The binder covered a surface of phosphoglycerate mutase made mostly of loops, where an exposed hydrophobic patch lay beside a basic pocket, with acidic side chains around the edges. All structures here were computed, and every shift in binding was a prediction, with no measurement behind it.

Target sequence: MSGSKVFLLRHAESQHNVDKNFERLDPALTESGTKAAGQLASSFPEPDSVGVVLSSPSQRAIQTAFAVFPNVLDRRYFDPASGNGVEAGAVFIVDPDAQERSALPCDTCSTRESLQQIFPYIDFSPLSDAEDATWRSKTGSYSDHDEAVKMRAMRLRETLEKLVASCEKSSRPNVALVTHGVFMKALTNDSSIDLPRPGWAAYRIQKGDDGNVVLVAAD

Starting minibinder, 68 residues: MELNDPMVKIIKRLMRYYGLKSAEEFIDKMKEEPDLFPEDFVDALPKDFTDEELKEELEKNLDEDFFF

The two are predicted to dock like this:
């Protein structure tokens, strides 16, 4: 059994959380949310042990990741003049499987082109052109239907298993995932999960009795 | 005590999206499949409404074209 941890993080406060305007497309963090994410950076356990930061493609999740991990993520992801980032730091990966569940505009991601303009130091080319419409329009395998959500939660747990396996013998053996409150229920198979915005909980990867990948609470 | 205009717009959008034709169908959908809704959606509703009070408030705010 791997000793590596997966840290699940909920994104920080964003504009639609405050004004309840669920028609805002891909809302950004509030100023208060950005500050809270920066404060979480100070209390995050074992930050130097994180080798991969995986994020939902939503703007608020990416902003949270960079506010929590400015001294963990590799220097390549930051403006050289910023003083942020670490030489040979953690790799940043965007995965549409980590999106929130609802089909409303507040839970719909920006286009790949818009994300690239907002985050010029992140490489969004791994987002598939063949999948751009479905992962943004929330159709097909990205729809809000139970079966689709269960399937992408399963795919994401498998991705996390592979990332942990790739990191577990390194000096940075842990993985952090920044995702959303409702999707976390499917990801963890725990309908009661309710982390603060922002907040984290630690897990380990295991194979369940049926051979499926599961997240088991750590600590 | 009342639904505000932004919430009425969102509820109409959801009803159209899910093909719901009455306040009863909306309330049933919300109770049966709460995870289809944004995470703060319930907190945006009037906190002291019973299901019947919410139904009545929805019926007041959905225009006649929506139901007839």
């Amino acid at each position: 059994m791997s000793g590596s941890k997966v840290f699940l993080l909920r994104h920080a406060e964003s504009q639609h959380n405050v004004d309840k305007n669920f028609e805002r497309l891909d809302p950004a963090l509030t100023e208060s949310g950005t500050k809270a994410a920066g404060q979480l950076a100070s209390s995050f356990p074992e930050p130097d042990s994180v080798g991969v930061v995986l994020s939902s493609p939503s703007q608020r999740a990416i902003q949270t990741a960079f506010a929590v991990f400015p001294n963990v993520l590799d220097r390549r992801y930051f403006d050289p003049a910023s003083g942020n980032g670490v030489e040979a730091g953690a790799v940043f990966i965007v995965d549409p499987d980590a999106q929130e569940r609802s089909a409303l505009p507040c839970d719909t991601c920006s286009t790949r082109e818009s994300l690239q303009q907002i985050f010029p130091y992140i490489d969004f080319s791994p987002l598939s052109d063949a999948e751009d419409a479905t992962w943004r329009s929330k159709t097909g395998s990205y729809s809000d239907h139970d079966e689709a959500v269960k399937m992408r939660a399963m795919r994401l747990r498998e991705t996390l298993e592979k990332l942990v396996a790739s990191c577990e013998k390194s000096s940075r053996p842990n993985v952090a995932l920044v995702t959303h409150g409702v999707f976390m229920k499917a990801l963890t198979n725990d309908s009661s999960i309710d982390l603060p915005r922002p907040g984290w909980a630690a897990y380990r990867i295991q194979k369940g009795d049926d051979g499926n990948v599961v997240l088991v609470a750590a600590d | 005590m009342e639904l505000n205009d932004p919430m009425v717009k969102i509820i109409k959008r959801l009803m159209r999206y899910y093909g719901l034709k009455s306040a009863e169908e909306f309330i049933d959908k919300m109770k049966e499949e709460p995870d289809l809704f944004p995470e703060d959606f319930v907190d945006a509703l009037p906190k002291d409404f019973t299901d019947e009070e919410l139904k009545e408030e929805l019926e007041k705010n959905l225009d006649e074209d929506f139901f007839f």

In the starting model, the binder's first helix laid M7, I10 and L14 across the patch formed by target F22 and L104. A binder loop added P38 to that patch and pointed E39 and D40 toward the pocket holding target R10 and R197. From the binder's third helix, F41 and A44 also met target F22. Each variant was built on the running best, initially this design.

The first variant combined I to M at position 10 with A to F at position 44, and predicted binding was reduced. Binder I10 had rested against target F22, E23 and L104, and binder A44 against target K20 and F22. Both replacements touched only K20, and the salt bridge from binder R13 to target E23 and the hydrogen bond from binder D40 to target N17 disappeared. The new side chains may have shifted the binder, though neither can be blamed individually.

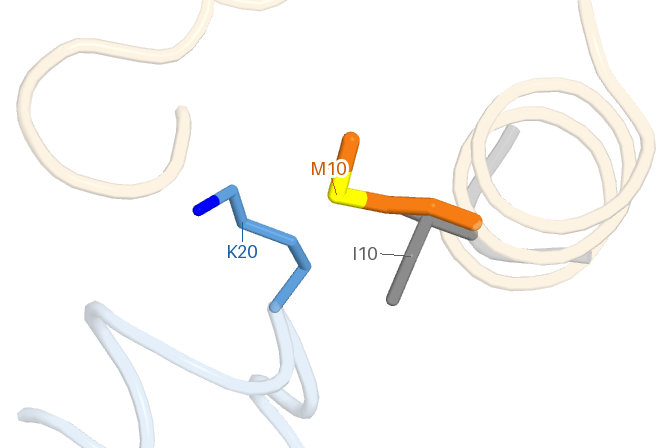
I to M at position 10 near target K20, with the old binder laid onto the new pose, the old side chain in gray, the new in orange and the target residue in blue. Each close-up shows one of several predicted models, with close polar atoms joined by dashes; only those that persist from model to model count as bonds in the text.

Changing R to H at position 13, in the first helix, reduced predicted binding. The arginine had formed a salt bridge with target E23 while lying along L104 and P105, whereas histidine kept only the L104 contact. Being shorter and mostly neutral, it probably lacked both the reach and the charge to pair with the glutamate.

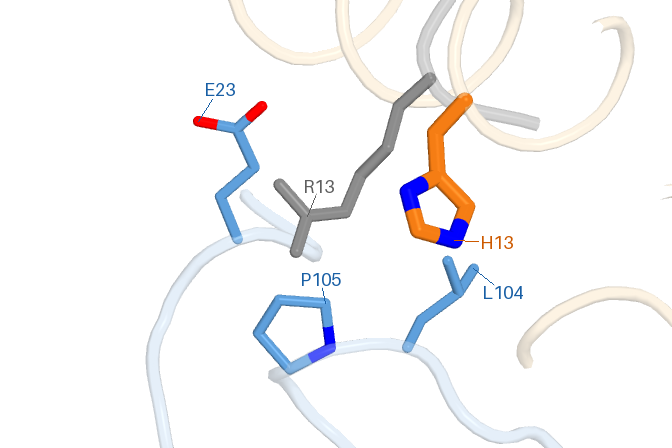
R to H at position 13, with target E23, L104 and P105.

With A to R at position 44, predicted binding was sharply reduced. The alanine had sat against target K20 and F22, but the variant could not be placed reliably, so its contacts are unknown. A long, positive side chain may be hard to fit into a small space beside a lysine.

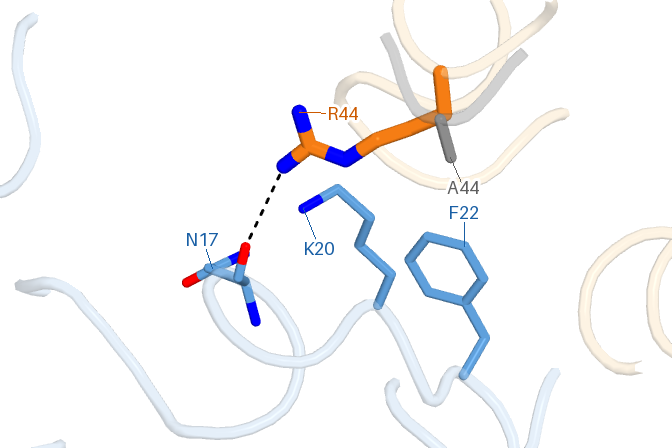
A to R at position 44, with target N17, K20 and F22.

Next came F to L at position 41, which reduced predicted binding. Leucine still touched target F22, as the phenylalanine had, but binder M7 lost its contact with F22 and binder P38 drew away from target C106. The ring may therefore have helped to position its neighbours.

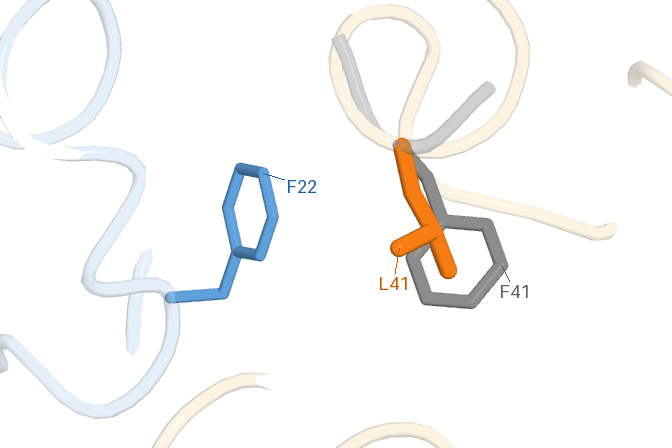
F to L at position 41, beside target F22.

Pairing L to F at position 14 with Y to H at position 17 improved predicted binding, and this variant became the running best. Both first-helix positions kept their partners, target L104 for position 14 and target A103 for position 17. Phenylalanine might have covered the leucine more fully, but the contacts did not explain the gain or show which mutation supplied it.

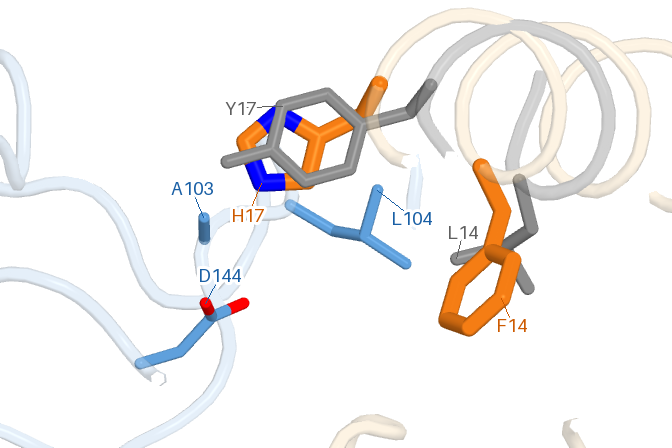
L to F at position 14 and Y to H at position 17, with target A103, L104 and D144.

Predicted binding was essentially unchanged by E to D at position 39, in the binder's loop. Aspartate kept the salt bridges to target R10 and R197, stayed near the like-charged E100, and still touched V182, though no longer G181. The negative charge seemed to matter more than the length carrying it. The running best kept its glutamate.

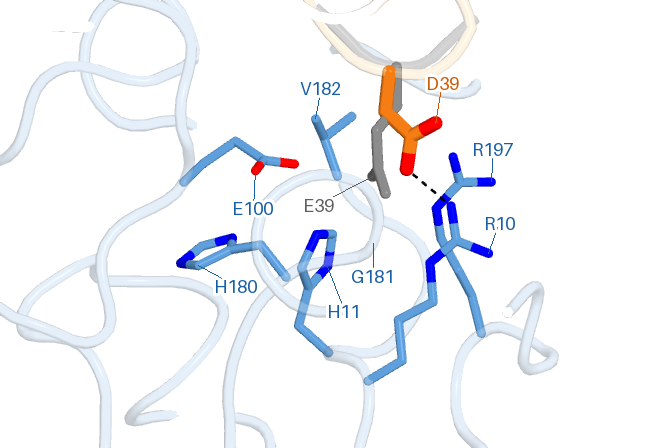
E to D at position 39, with target R10, E100, G181, V182 and R197 among the residues shown.

A charge reversal in the same loop, E to R at position 33, left predicted binding about the same and was not kept. The glutamate had no consistent partner in the running best, while arginine paired with target D146 but also approached the positive R101. Binder D35 switched its salt bridge from target K185 to R101 and came close to the negative D146. Target D144 gained a hydrogen bond from binder H17 and lost touch with binder L36. These gains and losses plausibly cancelled.

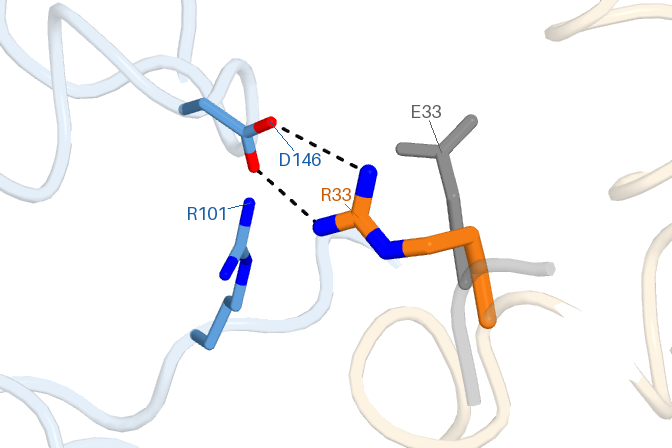
E to R at position 33, with target R101 and D146.

The mutation Y to K at position 18, in the first helix, improved predicted binding and was carried forward. Tyrosine had leaned on target D144 and donated a hydrogen bond to it. Lysine made a salt bridge there instead, and binder H17 gained a hydrogen bond to the same aspartate. A positive partner probably suited this acidic edge better than a neutral one, particularly as it brought no new like-charge contact.

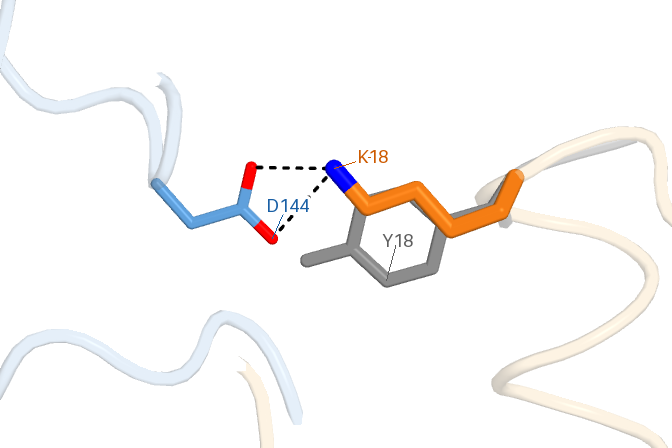
Y to K at position 18, beside target D144.

When I to L at position 10 was combined with F to L at position 14, predicted binding was greatly reduced. Binder L10 kept target F22 and L104 but lost E23 and P105, while position 14 still met L104. Binder M7 also came off target F22, and binder D40 lost a salt bridge to target K20. Even conservative swaps can alter how a helix sits, which may have happened here, but the cost cannot be divided between the new L10 and the return to L14.

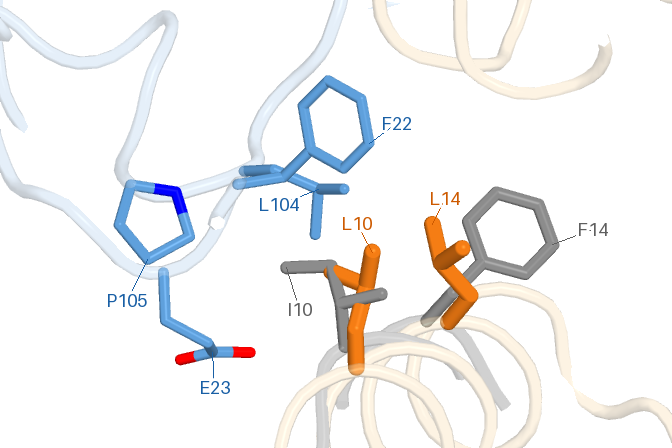
I to L at position 10 and F to L at position 14, with target F22, E23, L104 and P105.

A loop variant carrying L to Q at position 36 and P to I at position 38 had much reduced predicted binding. Binder L36 had lain against target D144, and binder P38 had nestled among target F22, S102, L104 and C106. No dependable arrangement emerged for the new complex. Proline restricts the backbone, so replacing it could have disturbed the loop, although the polar glutamine may also have contributed.

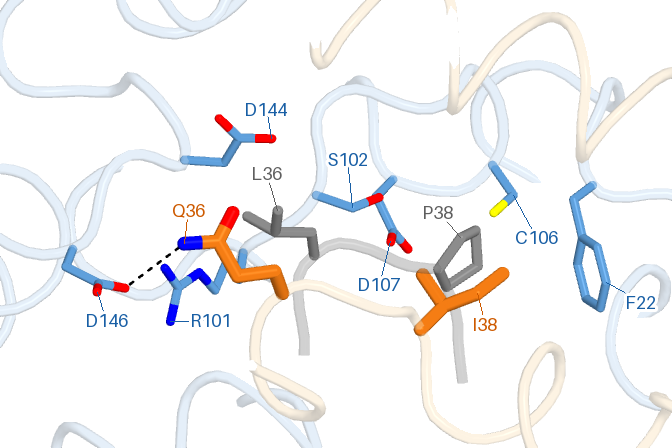
L to Q at position 36 and P to I at position 38, with target residues including F22, S102, C106 and D144.

Changing I to S at position 10 improved predicted binding and gave a new running best. Isoleucine had packed against target F22, E23, L104 and P105, whereas serine hydrogen bonded to E23, with a backbone hydrogen bond as well. Binder F41 now reached target L104, although binder R13, D35 and E39 each gave up some packing. At this border between hydrophobic and acidic surface, a small hydrogen bond donor apparently served better than nonpolar bulk.

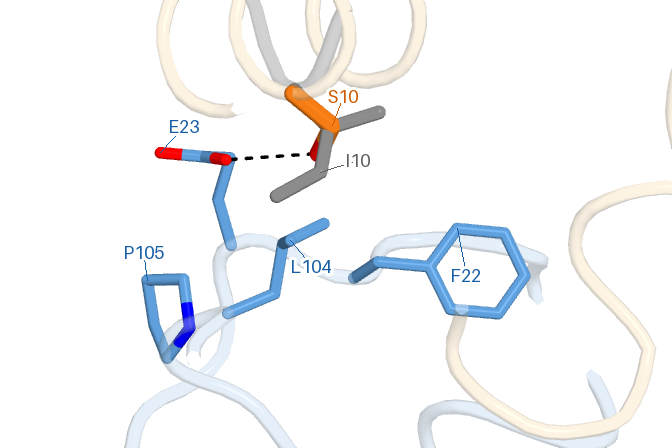
I to S at position 10, with target F22, E23, L104 and P105.

Predicted binding was reduced by P to V at position 38. Valine held on to target F22 and L104 but lost the proline's contacts with S102 and C106. Binder R13 and F37 moved onto target L104, while binder F14 left it and binder H17 left target A103. This single mutation suggested that proline's shape or rigidity mattered beyond simple hydrophobicity.

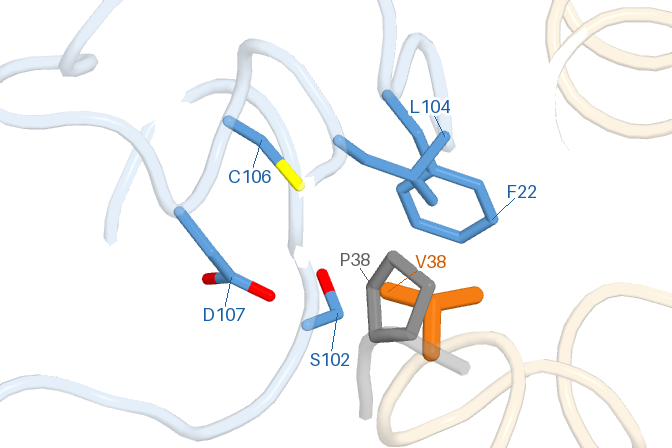
P to V at position 38, with target F22, S102, L104, C106 and D107.

In the third helix, P to K at position 46 improved predicted binding, and the mutation joined the running best. Neither residue made a lasting contact with the target, and the only difference at the interface was that binder A44 stopped touching target F22. The contacts thus offered no explanation. One possibility is that lysine, which suits a helix better than proline does, helped the local backbone.

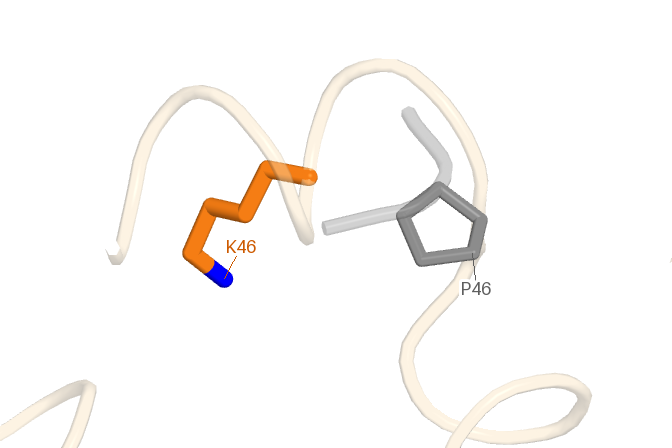
P to K at position 46, with the old binder laid onto the new pose and no target residue near enough to draw.

After F to I at position 14, predicted binding was roughly unchanged, so phenylalanine stayed. Isoleucine met target L104 just as the ring had, while binder R13 gained packing against target E23 and binder H17 lost it against target A103. An aromatic side chain did not appear necessary for covering L104.

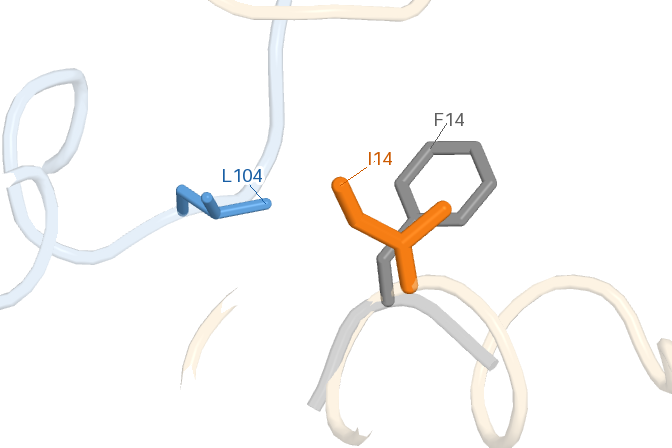
F to I at position 14, beside target L104.

The variant with F to M at position 41 showed little change in predicted binding and was set aside. Methionine kept target F22 but not L104, and binder E39 lost its hydrogen bond to the backbone of target G181 while gaining contact with V182. A long, flexible methionine may replace the ring better than a branched leucine, although the two were tried in different backgrounds.

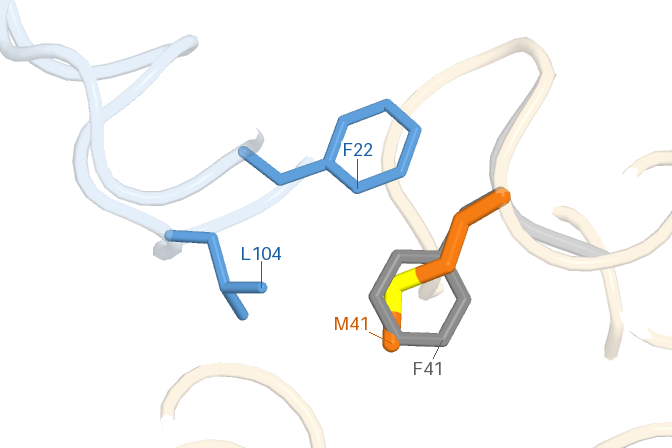
F to M at position 41, with target F22 and L104.

Together, E to R at position 33 and E to D at position 39 left predicted binding effectively unchanged, and neither was kept. Binder E33 had by now settled near the like-charged target D146, and arginine turned that into a salt bridge at the price of approaching target R101. Binder D35 again traded target K185 for R101. Binder D39 still paired with target R10 but lost R197 and G181. As when each mutation was tried alone, the contacts were rearranged with no clear net benefit.

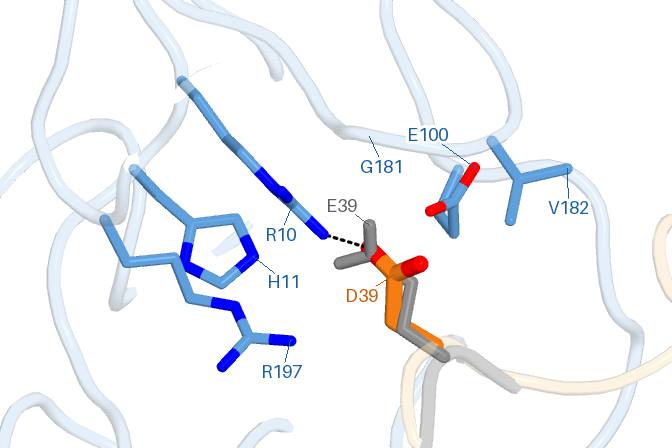
E to D at position 39, with target R10, H11, E100, G181, V182 and R197.

The best design overall carried I to S at position 10, L to F at position 14, Y to H at position 17, Y to K at position 18 and P to K at position 46. Its predicted binding was greatly improved over the start, and its interface was modelled with confidence.

Final sequence: MELNDPMVKSIKRFMRHKGLKSAEEFIDKMKEEPDLFPEDFVDALKKDFTDEELKEELEKNLDEDFFF

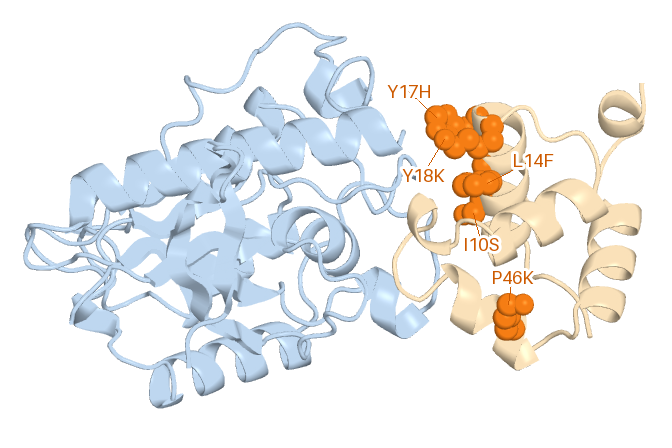
The whole final complex, with the target in pale blue, the binder in pale orange and the side chains that differ from the start as orange spheres.

For this target, the predictions favored hydrophobic cover over F22 and L104, supplied by binder M7, proline at position 38, phenylalanine or isoleucine at 14, and phenylalanine or methionine at 41. Around that core they favored polar partners for the acidic edges: binder S10 and R13 for target E23, and binder K18, alongside H17, for target D144. The basic pocket was met by binder D40, which was never varied, and by either acidic residue at position 39. Away from direct contact, lysine was preferred to proline at binder position 46, while reversing the charge at 33 brought no gain.

The predictions argued against histidine at binder position 13, valine at 38 and leucine at 41. They also favored leaving position 44 small beside target K20, since arginine there fared very poorly. Methionine at 10 with phenylalanine at 44, leucine at both 10 and 14, and glutamine at 36 with isoleucine at 38 were disfavored too, though only as pairs.